Student: The target is phage virion morphogenesis protein: MSVKVEGALKFAEDFHKEHLKARKKAGRKFGREIVRAQRSHVKQVFKKVTARRLKRIQSCVGKGNGDLVFYDNSPSAPAHEEGATIFPTRGKALALMTELGKKRGLSLHDLFAGNRAFIVRNAKGNAVIMRKLGDGKAEPAATLLKKTKLPKRLGFRTRILARFSDYVDEVERNLTQG

The starting minibinder is: MKLIFEKKKGFLGLKIRFKNYKELLEEWLEELIEEKGFENKEKAKKYYLRKTKKNFEKAKEKVEEKEK

Co-folded model of the target and the binder:
Amino acid sequence: MSVKVEGALKFAEDFHKEHLKARKKAGRKFGREIVRAQRSHVKQVFKKVTARRLKRIQSCVGKGNGDLVFYDNSPSAPAHEEGATIFPTRGKALALMTELGKKRGLSLHDLFAGNRAFIVRNAKGNAVIMRKLGDGKAEPAATLLKKTKLPKRLGFRTRILARFSDYVDEVERNLTQG
Amino acid sequence: MKLIFEKKKGFLGLKIRFKNYKELLEEWLEELIEEKGFENKEKAKKYYLRKTKKNFEKAKEKVEEKEK
């Protein structure tokens, strides 16, 4: 038993070293291929894509452990990857004050409490809070934001997973052929 | 082999991690002694690669289910 255990320890150490070399080589190749494809996809799907945006899409291979890491450090990447729904605060639609509403320091609570506000719909169906001016005239004070759904457009994880077998096959190829 | 997904503010990542030497040894020792034999290096290499490929397919299925 102890002789078999010593042999197994040596084999595992040697295999780990060989596997590490194979993983690093395969990871660099696969990493470059996926990043190139992801950057091309982003250029096709999003508007006004800068070189700075593309540089946020990266891969790297750990020097010591050979781990392959993909990342996108764009602030909006998580939302575009998973989709998002923006919900109104306080249980109602989010009110975006107009320039006039901001300059005059309007309190929507006070306006409604004083019966000096009412809601209309614009041509797009969005609700606008109107402030009464006293002579039958009214001005817009705030626009109520609708719930907004962001579609899943990035597809980074999907693209990596769709081709992951290429990475595994490359590791195997490198391990068995050098 | 593990797929580790990271999401934080301003960051989206995927890490593909293989088990290190110690984790491999702890998991494999019984198999090497009883079933696979350490004198079968090439067979053990292929077995390990096939097992990691199977574990990836399971992880891929779980991610695809969450994406629906």

All structures and binding effects here are model predictions, not experimental findings.

Does predicted binding survive Leu29→Phe, in the binder's first helix?

Tutor: Yes, it is about unchanged. The starting design has no reliably placed binding position. Phe29 lies against the target's Val5, Ala8 and Leu9, but these nonpolar contacts bring no clear gain, so Leu29 stays.

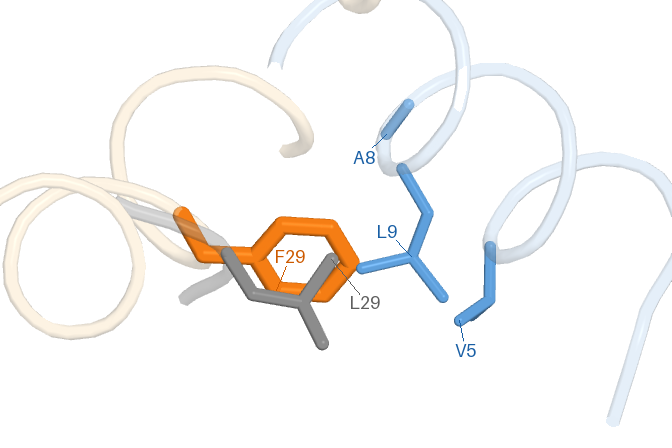
Leu29→Phe near target Val5, Ala8 and Leu9, with the old side chain gray, the new orange and target residues blue. Throughout, dashed lines are the polar contacts of just the one model drawn; the text goes by what most predictions agree on, which may be fewer bonds.

Student: How would you classify the effect of Leu12→Phe, in the second strand?

Tutor: Predicted binding is unchanged. The new ring only grazes the target from Asp72 to Pro75, apparently too little to help. The starting design stands.

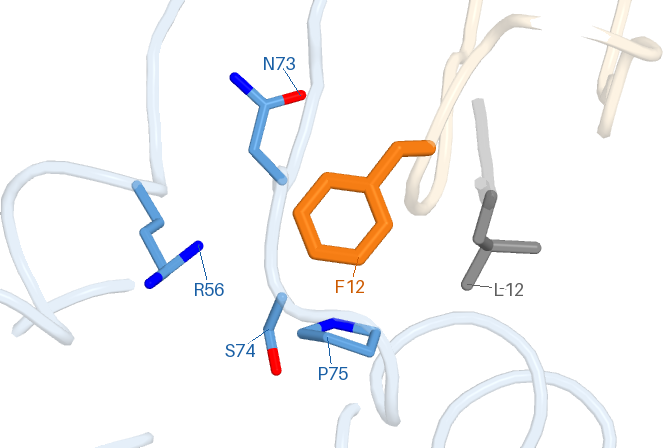
Leu12→Phe near target Asn73, Ser74 and Pro75.

Student: Does Tyr21→Met, in the first helix, outperform the starting design?

Tutor: Yes, it is predicted to, and becomes the best design so far. The binder now has a defined position, with Met21 against target His16. A slimmer, flexible side chain may fit this helical surface more easily than tyrosine's ring.

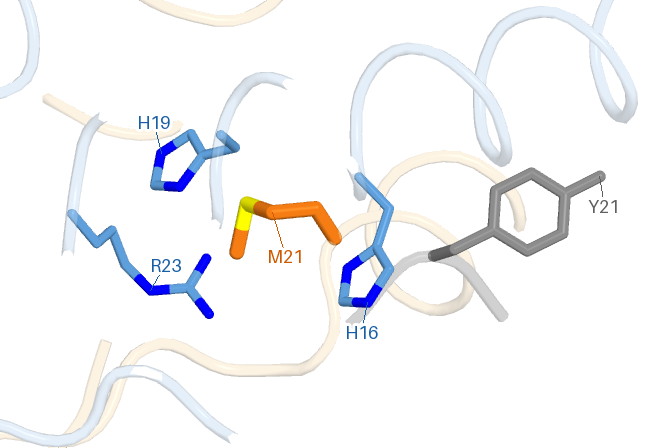
Tyr21→Met near target His16, His19 and Arg23.

Student: With Met21 kept, does Leu12→Asn make the binder stick better?

Tutor: No, predicted binding worsens. Leu12 forms a backbone hydrogen bond with target Asp72 and nestles against Ala77, Glu81 and Phe156. With asparagine, the placement becomes uncertain. Its polar amide probably cannot replace that nonpolar packing.

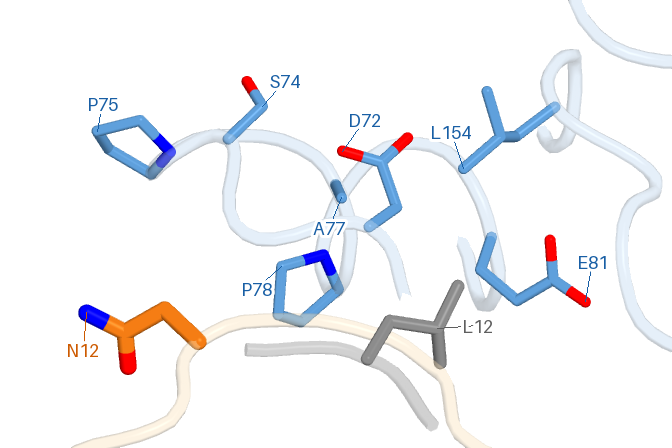
Leu12→Asn near target Asp72, Ala77 and Glu81.

Student: Does Phe38→Val/Phe56→Glu show enhanced affinity?

Tutor: No, predicted affinity is diminished, and no dependable arrangement remains. Phe38, in a loop, covers target Lys4, Gly7, Ala8 and Phe11. Phe56, in the second helix, meets target Phe164, Ser165 and Val168. Both rings go at once, so neither loss can be singled out.

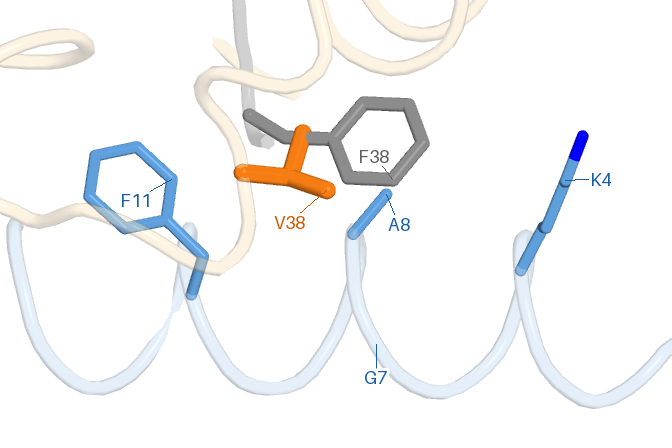
Phe38→Val near target Lys4, Gly7, Ala8 and Phe11.

Student: What do you predict for target engagement with Ile33→Val/Tyr48→Glu?

Tutor: Probably weaker engagement, with no settled position. Ile33, in the first helix, touches target Lys4 and Val5, while Tyr48, in the second, has no consistent contact. Shortening one could cost packing, and charging the other could disturb the fold, but their effects are not separated.

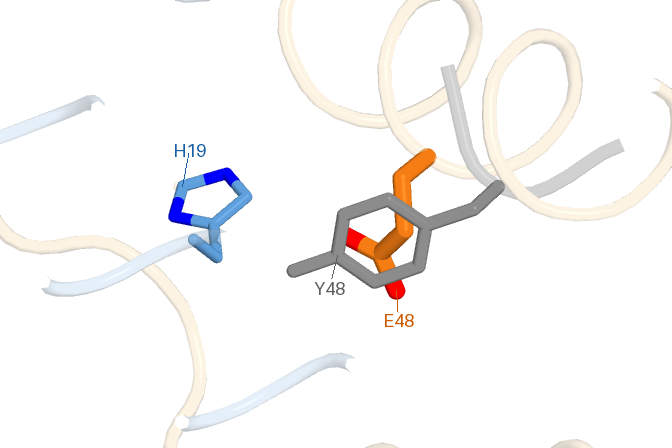
Tyr48→Glu near target His19.

Student: Does binding survive Phe38→Glu intact?

Tutor: No, it is predicted to weaken, and the complex loses definition. Target Gly7, Ala8 and Phe11 offer a nonpolar patch that a broad ring can cover and a carboxylate presumably cannot. Phe38 stays.

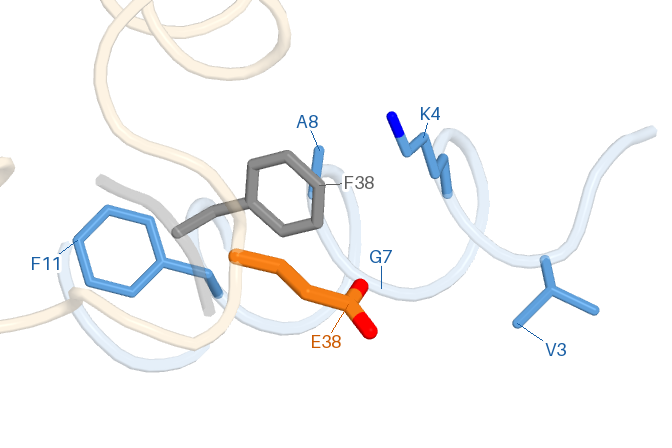
Phe38→Glu near target Gly7, Ala8 and Phe11.

Student: Is binding increased, decreased or unchanged by Gly13→Ala, in the second strand?

Tutor: Increased, in the predictions, making this the best design so far. Gly13 only brushes target Phe70 and Tyr71, whereas alanine's methyl rests on Tyr71. Replacing flexible glycine may also steady the strand. Binder Phe18 gains a backbone hydrogen bond to target Asp67, though it leaves His19.

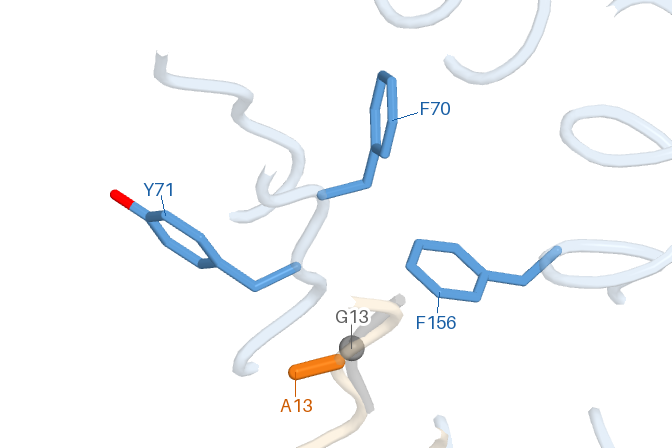
Gly13→Ala near target Phe70 and Tyr71.

Student: With Ala13 carried forward, does Leu25→Lys outperform the best design so far?

Tutor: No, their predicted binding is alike. In the first helix, Leu25 touches target Ala12, while lysine reaches Leu9 and forms a salt bridge with Glu13. Elsewhere, binder Lys15 pairs with target Asp67, but other packing is lost. The changes may cancel, and Leu25 stays.

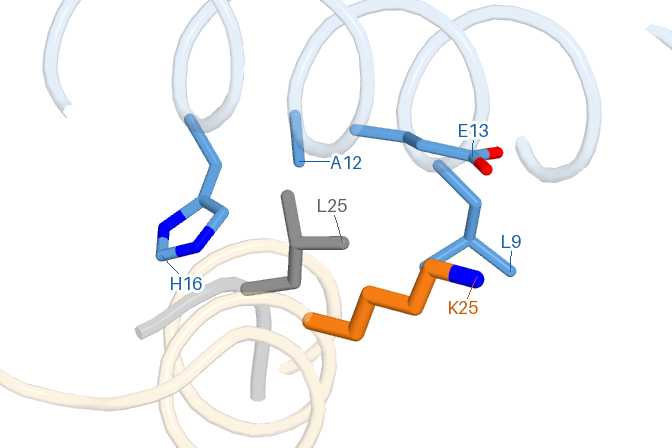
Leu25→Lys near target Leu9, Ala12 and Glu13.

Student: Does Glu67→Gln, in the second helix, help the binder stick?

Tutor: No, modelled binding stays roughly where it was. Glutamine keeps glutamate's contact with target Arg157 but gives up the salt bridge, suggesting that this charge pair contributes little. The edit is not kept.

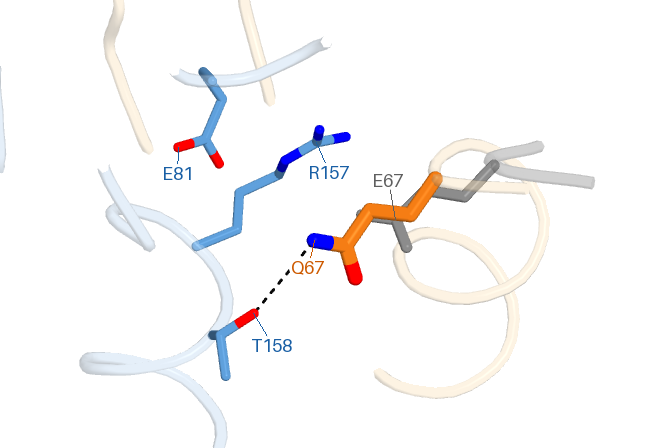
Glu67→Gln near target Arg157.

Student: Is affinity enhanced by Ala13→Lys?

Tutor: No, computed affinity is comparable. The contact shifts from target Tyr71 to Val69. Since lysine serves about as well as alanine, having a side chain here may matter more than its identity. Ala13 stays.

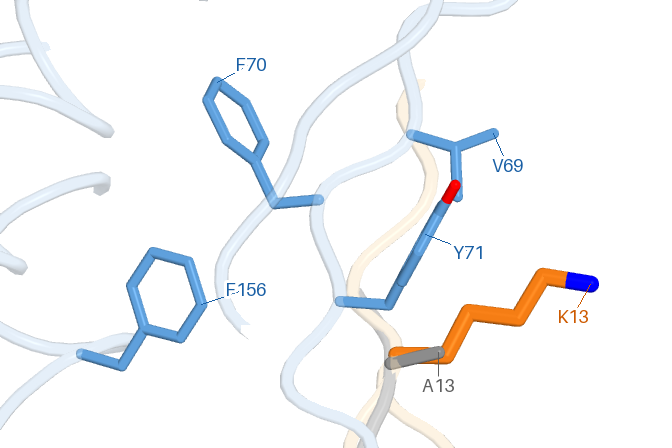
Ala13→Lys near target Val69 and Tyr71.

Student: What is the likely consequence of Lys8→Trp, in the first strand?

Tutor: Probably weaker engagement. Lys8 just skims target Pro78, and tryptophan finds no lasting partner. Binder Phe11, Leu14 and Phe18 each lose a contact while other contacts appear, so the cause is unclear.

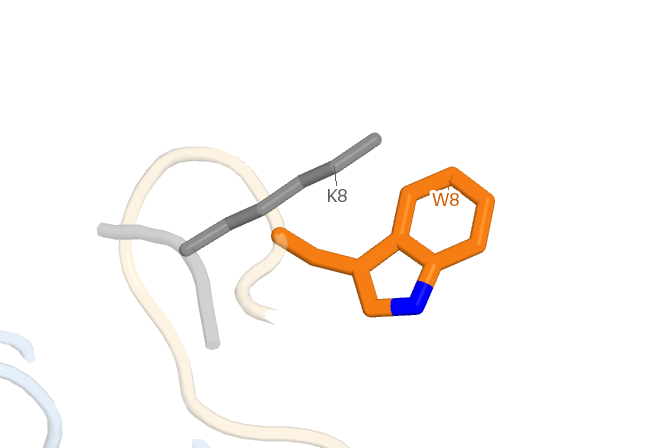
Lys8→Trp, with no target residue close enough to draw.

Student: Does binding come through Leu24→Ser, in the first helix, intact?

Tutor: Yes, intact in the model. Both side chains make only glancing contact with target His16, so there seems little to lose. Leu24 is retained.

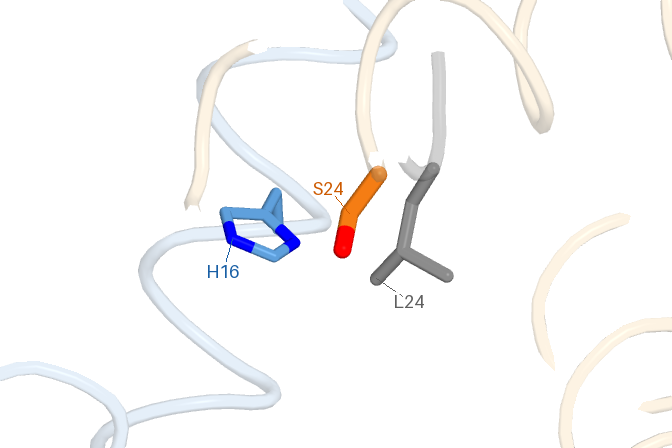
Leu24→Ser near target His16.

Student: How would you classify Thr52→Arg, in the second helix?

Tutor: Predicted binding is greatly decreased, and the binder's position becomes uncertain. Thr52 hardly touches target His19, but a light contact need not mean spare room. A long, charged arginine may crowd the space between the helices.

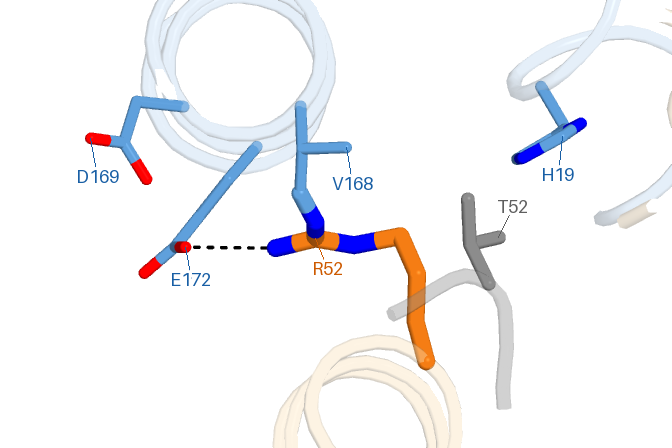
Thr52→Arg near target His19, Val168 and Glu172.

Student: Does Ile16→Phe/Phe18→Arg outperform the best design so far?

Tutor: No, it is predicted to underperform badly, with no convincing placement. Ile16, in the second strand, pairs its backbone with target Leu68 and contacts Leu68 and Phe164. Phe18, in the following loop, lies against target Arg23, Gly66, Asp67 and Tyr167. Extra bulk at 16 or positive charge near Arg23 could each be responsible.

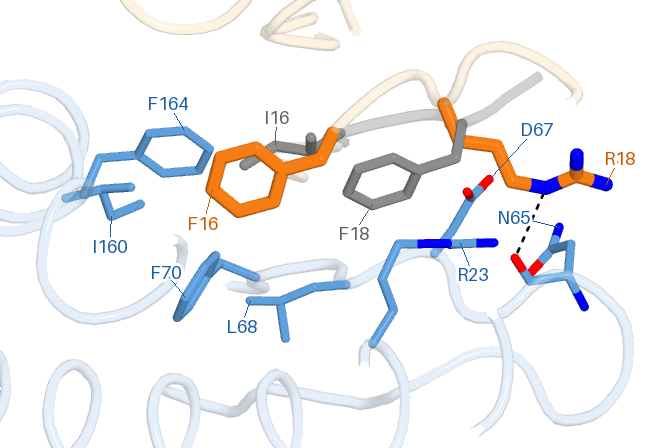
Ile16→Phe/Phe18→Arg near target Arg23, Asp67, Leu68 and Phe164.

Student: Does Phe56→Lys make the binder stick better?

Tutor: No, predicted binding is far worse, with no clear binding position left. Phe56 sits against target Leu161 and Phe164, a greasy surface where burying a charge is likely costly. That also fits the earlier paired edit containing Glu56.

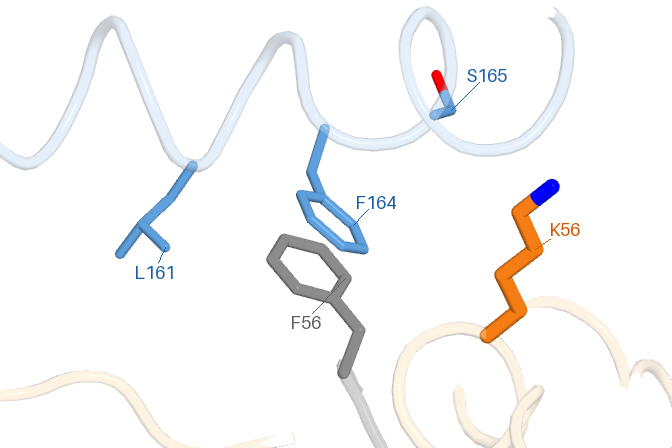
Phe56→Lys near target Leu161, Phe164 and Ser165.

Student: Does Arg17→Asp/Lys68→Asn show enhanced affinity?

Tutor: Yes, predicted affinity is greatly enhanced, and this becomes the best design so far. The contacts do not explain it well. In the second strand, Arg17 touches target Asp67, and Asp17 puts a like charge beside it. Binder position 68, at the chain's end, has no regular contact either way. Binder Lys15 gains a salt bridge with Asp67, but that also appears with Leu25→Lys, without benefit. Neither edit can be credited alone.

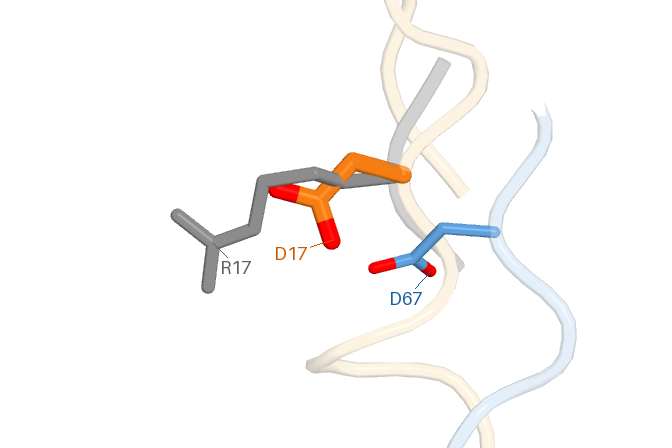
Arg17→Asp near target Asp67.

Student: Keeping both edits, what do you predict for Glu26→Lys, in the first helix?

Tutor: Probably no change in engagement. Neither side chain holds a contact with the target, which likely explains why reversing the charge matters little. Glu26 stays.

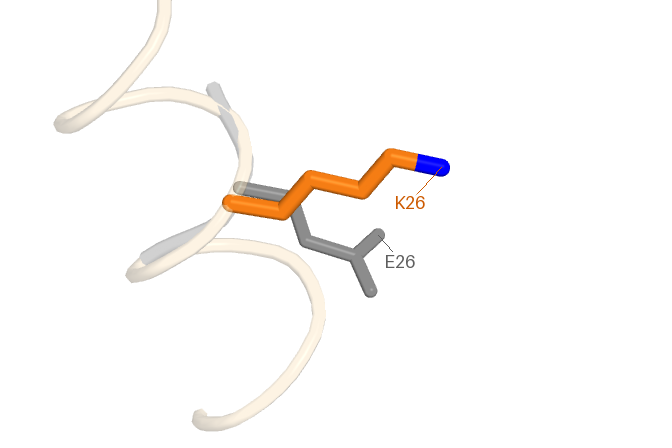
Glu26→Lys, with no target residue close enough to draw.

Student: Which design is best overall?

Tutor: The one carrying Gly13→Ala/Arg17→Asp/Tyr21→Met/Lys68→Asn. It has a confidently modelled interface and far better predicted binding than the start. Its sequence is: MKLIFEKKKGFLALKIDFKNMKELLEEWLEELIEEKGFENKEKAKKYYLRKTKKNFEKAKEKVEEKEN

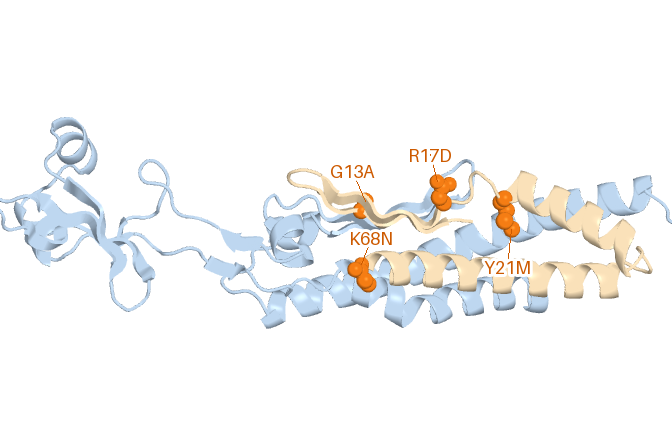
The final complex, with the target pale blue, the binder pale orange and side chains that differ from the start as orange spheres.

Student: What does this target want from a binder?

Tutor: The predictions favor a strand paired with the target's own, flanked by nonpolar packing. Binder Leu12, Leu14 and Ile16 form backbone hydrogen bonds with target Asp72, Phe70 and Leu68, while their hydrophobic side chains reach Phe156, Ile160 and Phe164. Against the target's helices, large nonpolar side chains are favored at binder 38, over Gly7, Ala8 and Phe11, and at 56, beside Phe164 and Val168.

On the binder, methionine is preferred to tyrosine at 21, alanine or lysine to glycine at 13, and compact threonine to arginine at 52. Asp17 and Asn68 are supported only as a pair, as is keeping Ile16 and Phe18.

The predictions argue against asparagine at binder 12, charge at 38 or 56, and tryptophan at 8. Adding a salt bridge at 25 or removing one at 67 changes little, so preserving the strand pairing and the nonpolar contacts appears to matter more.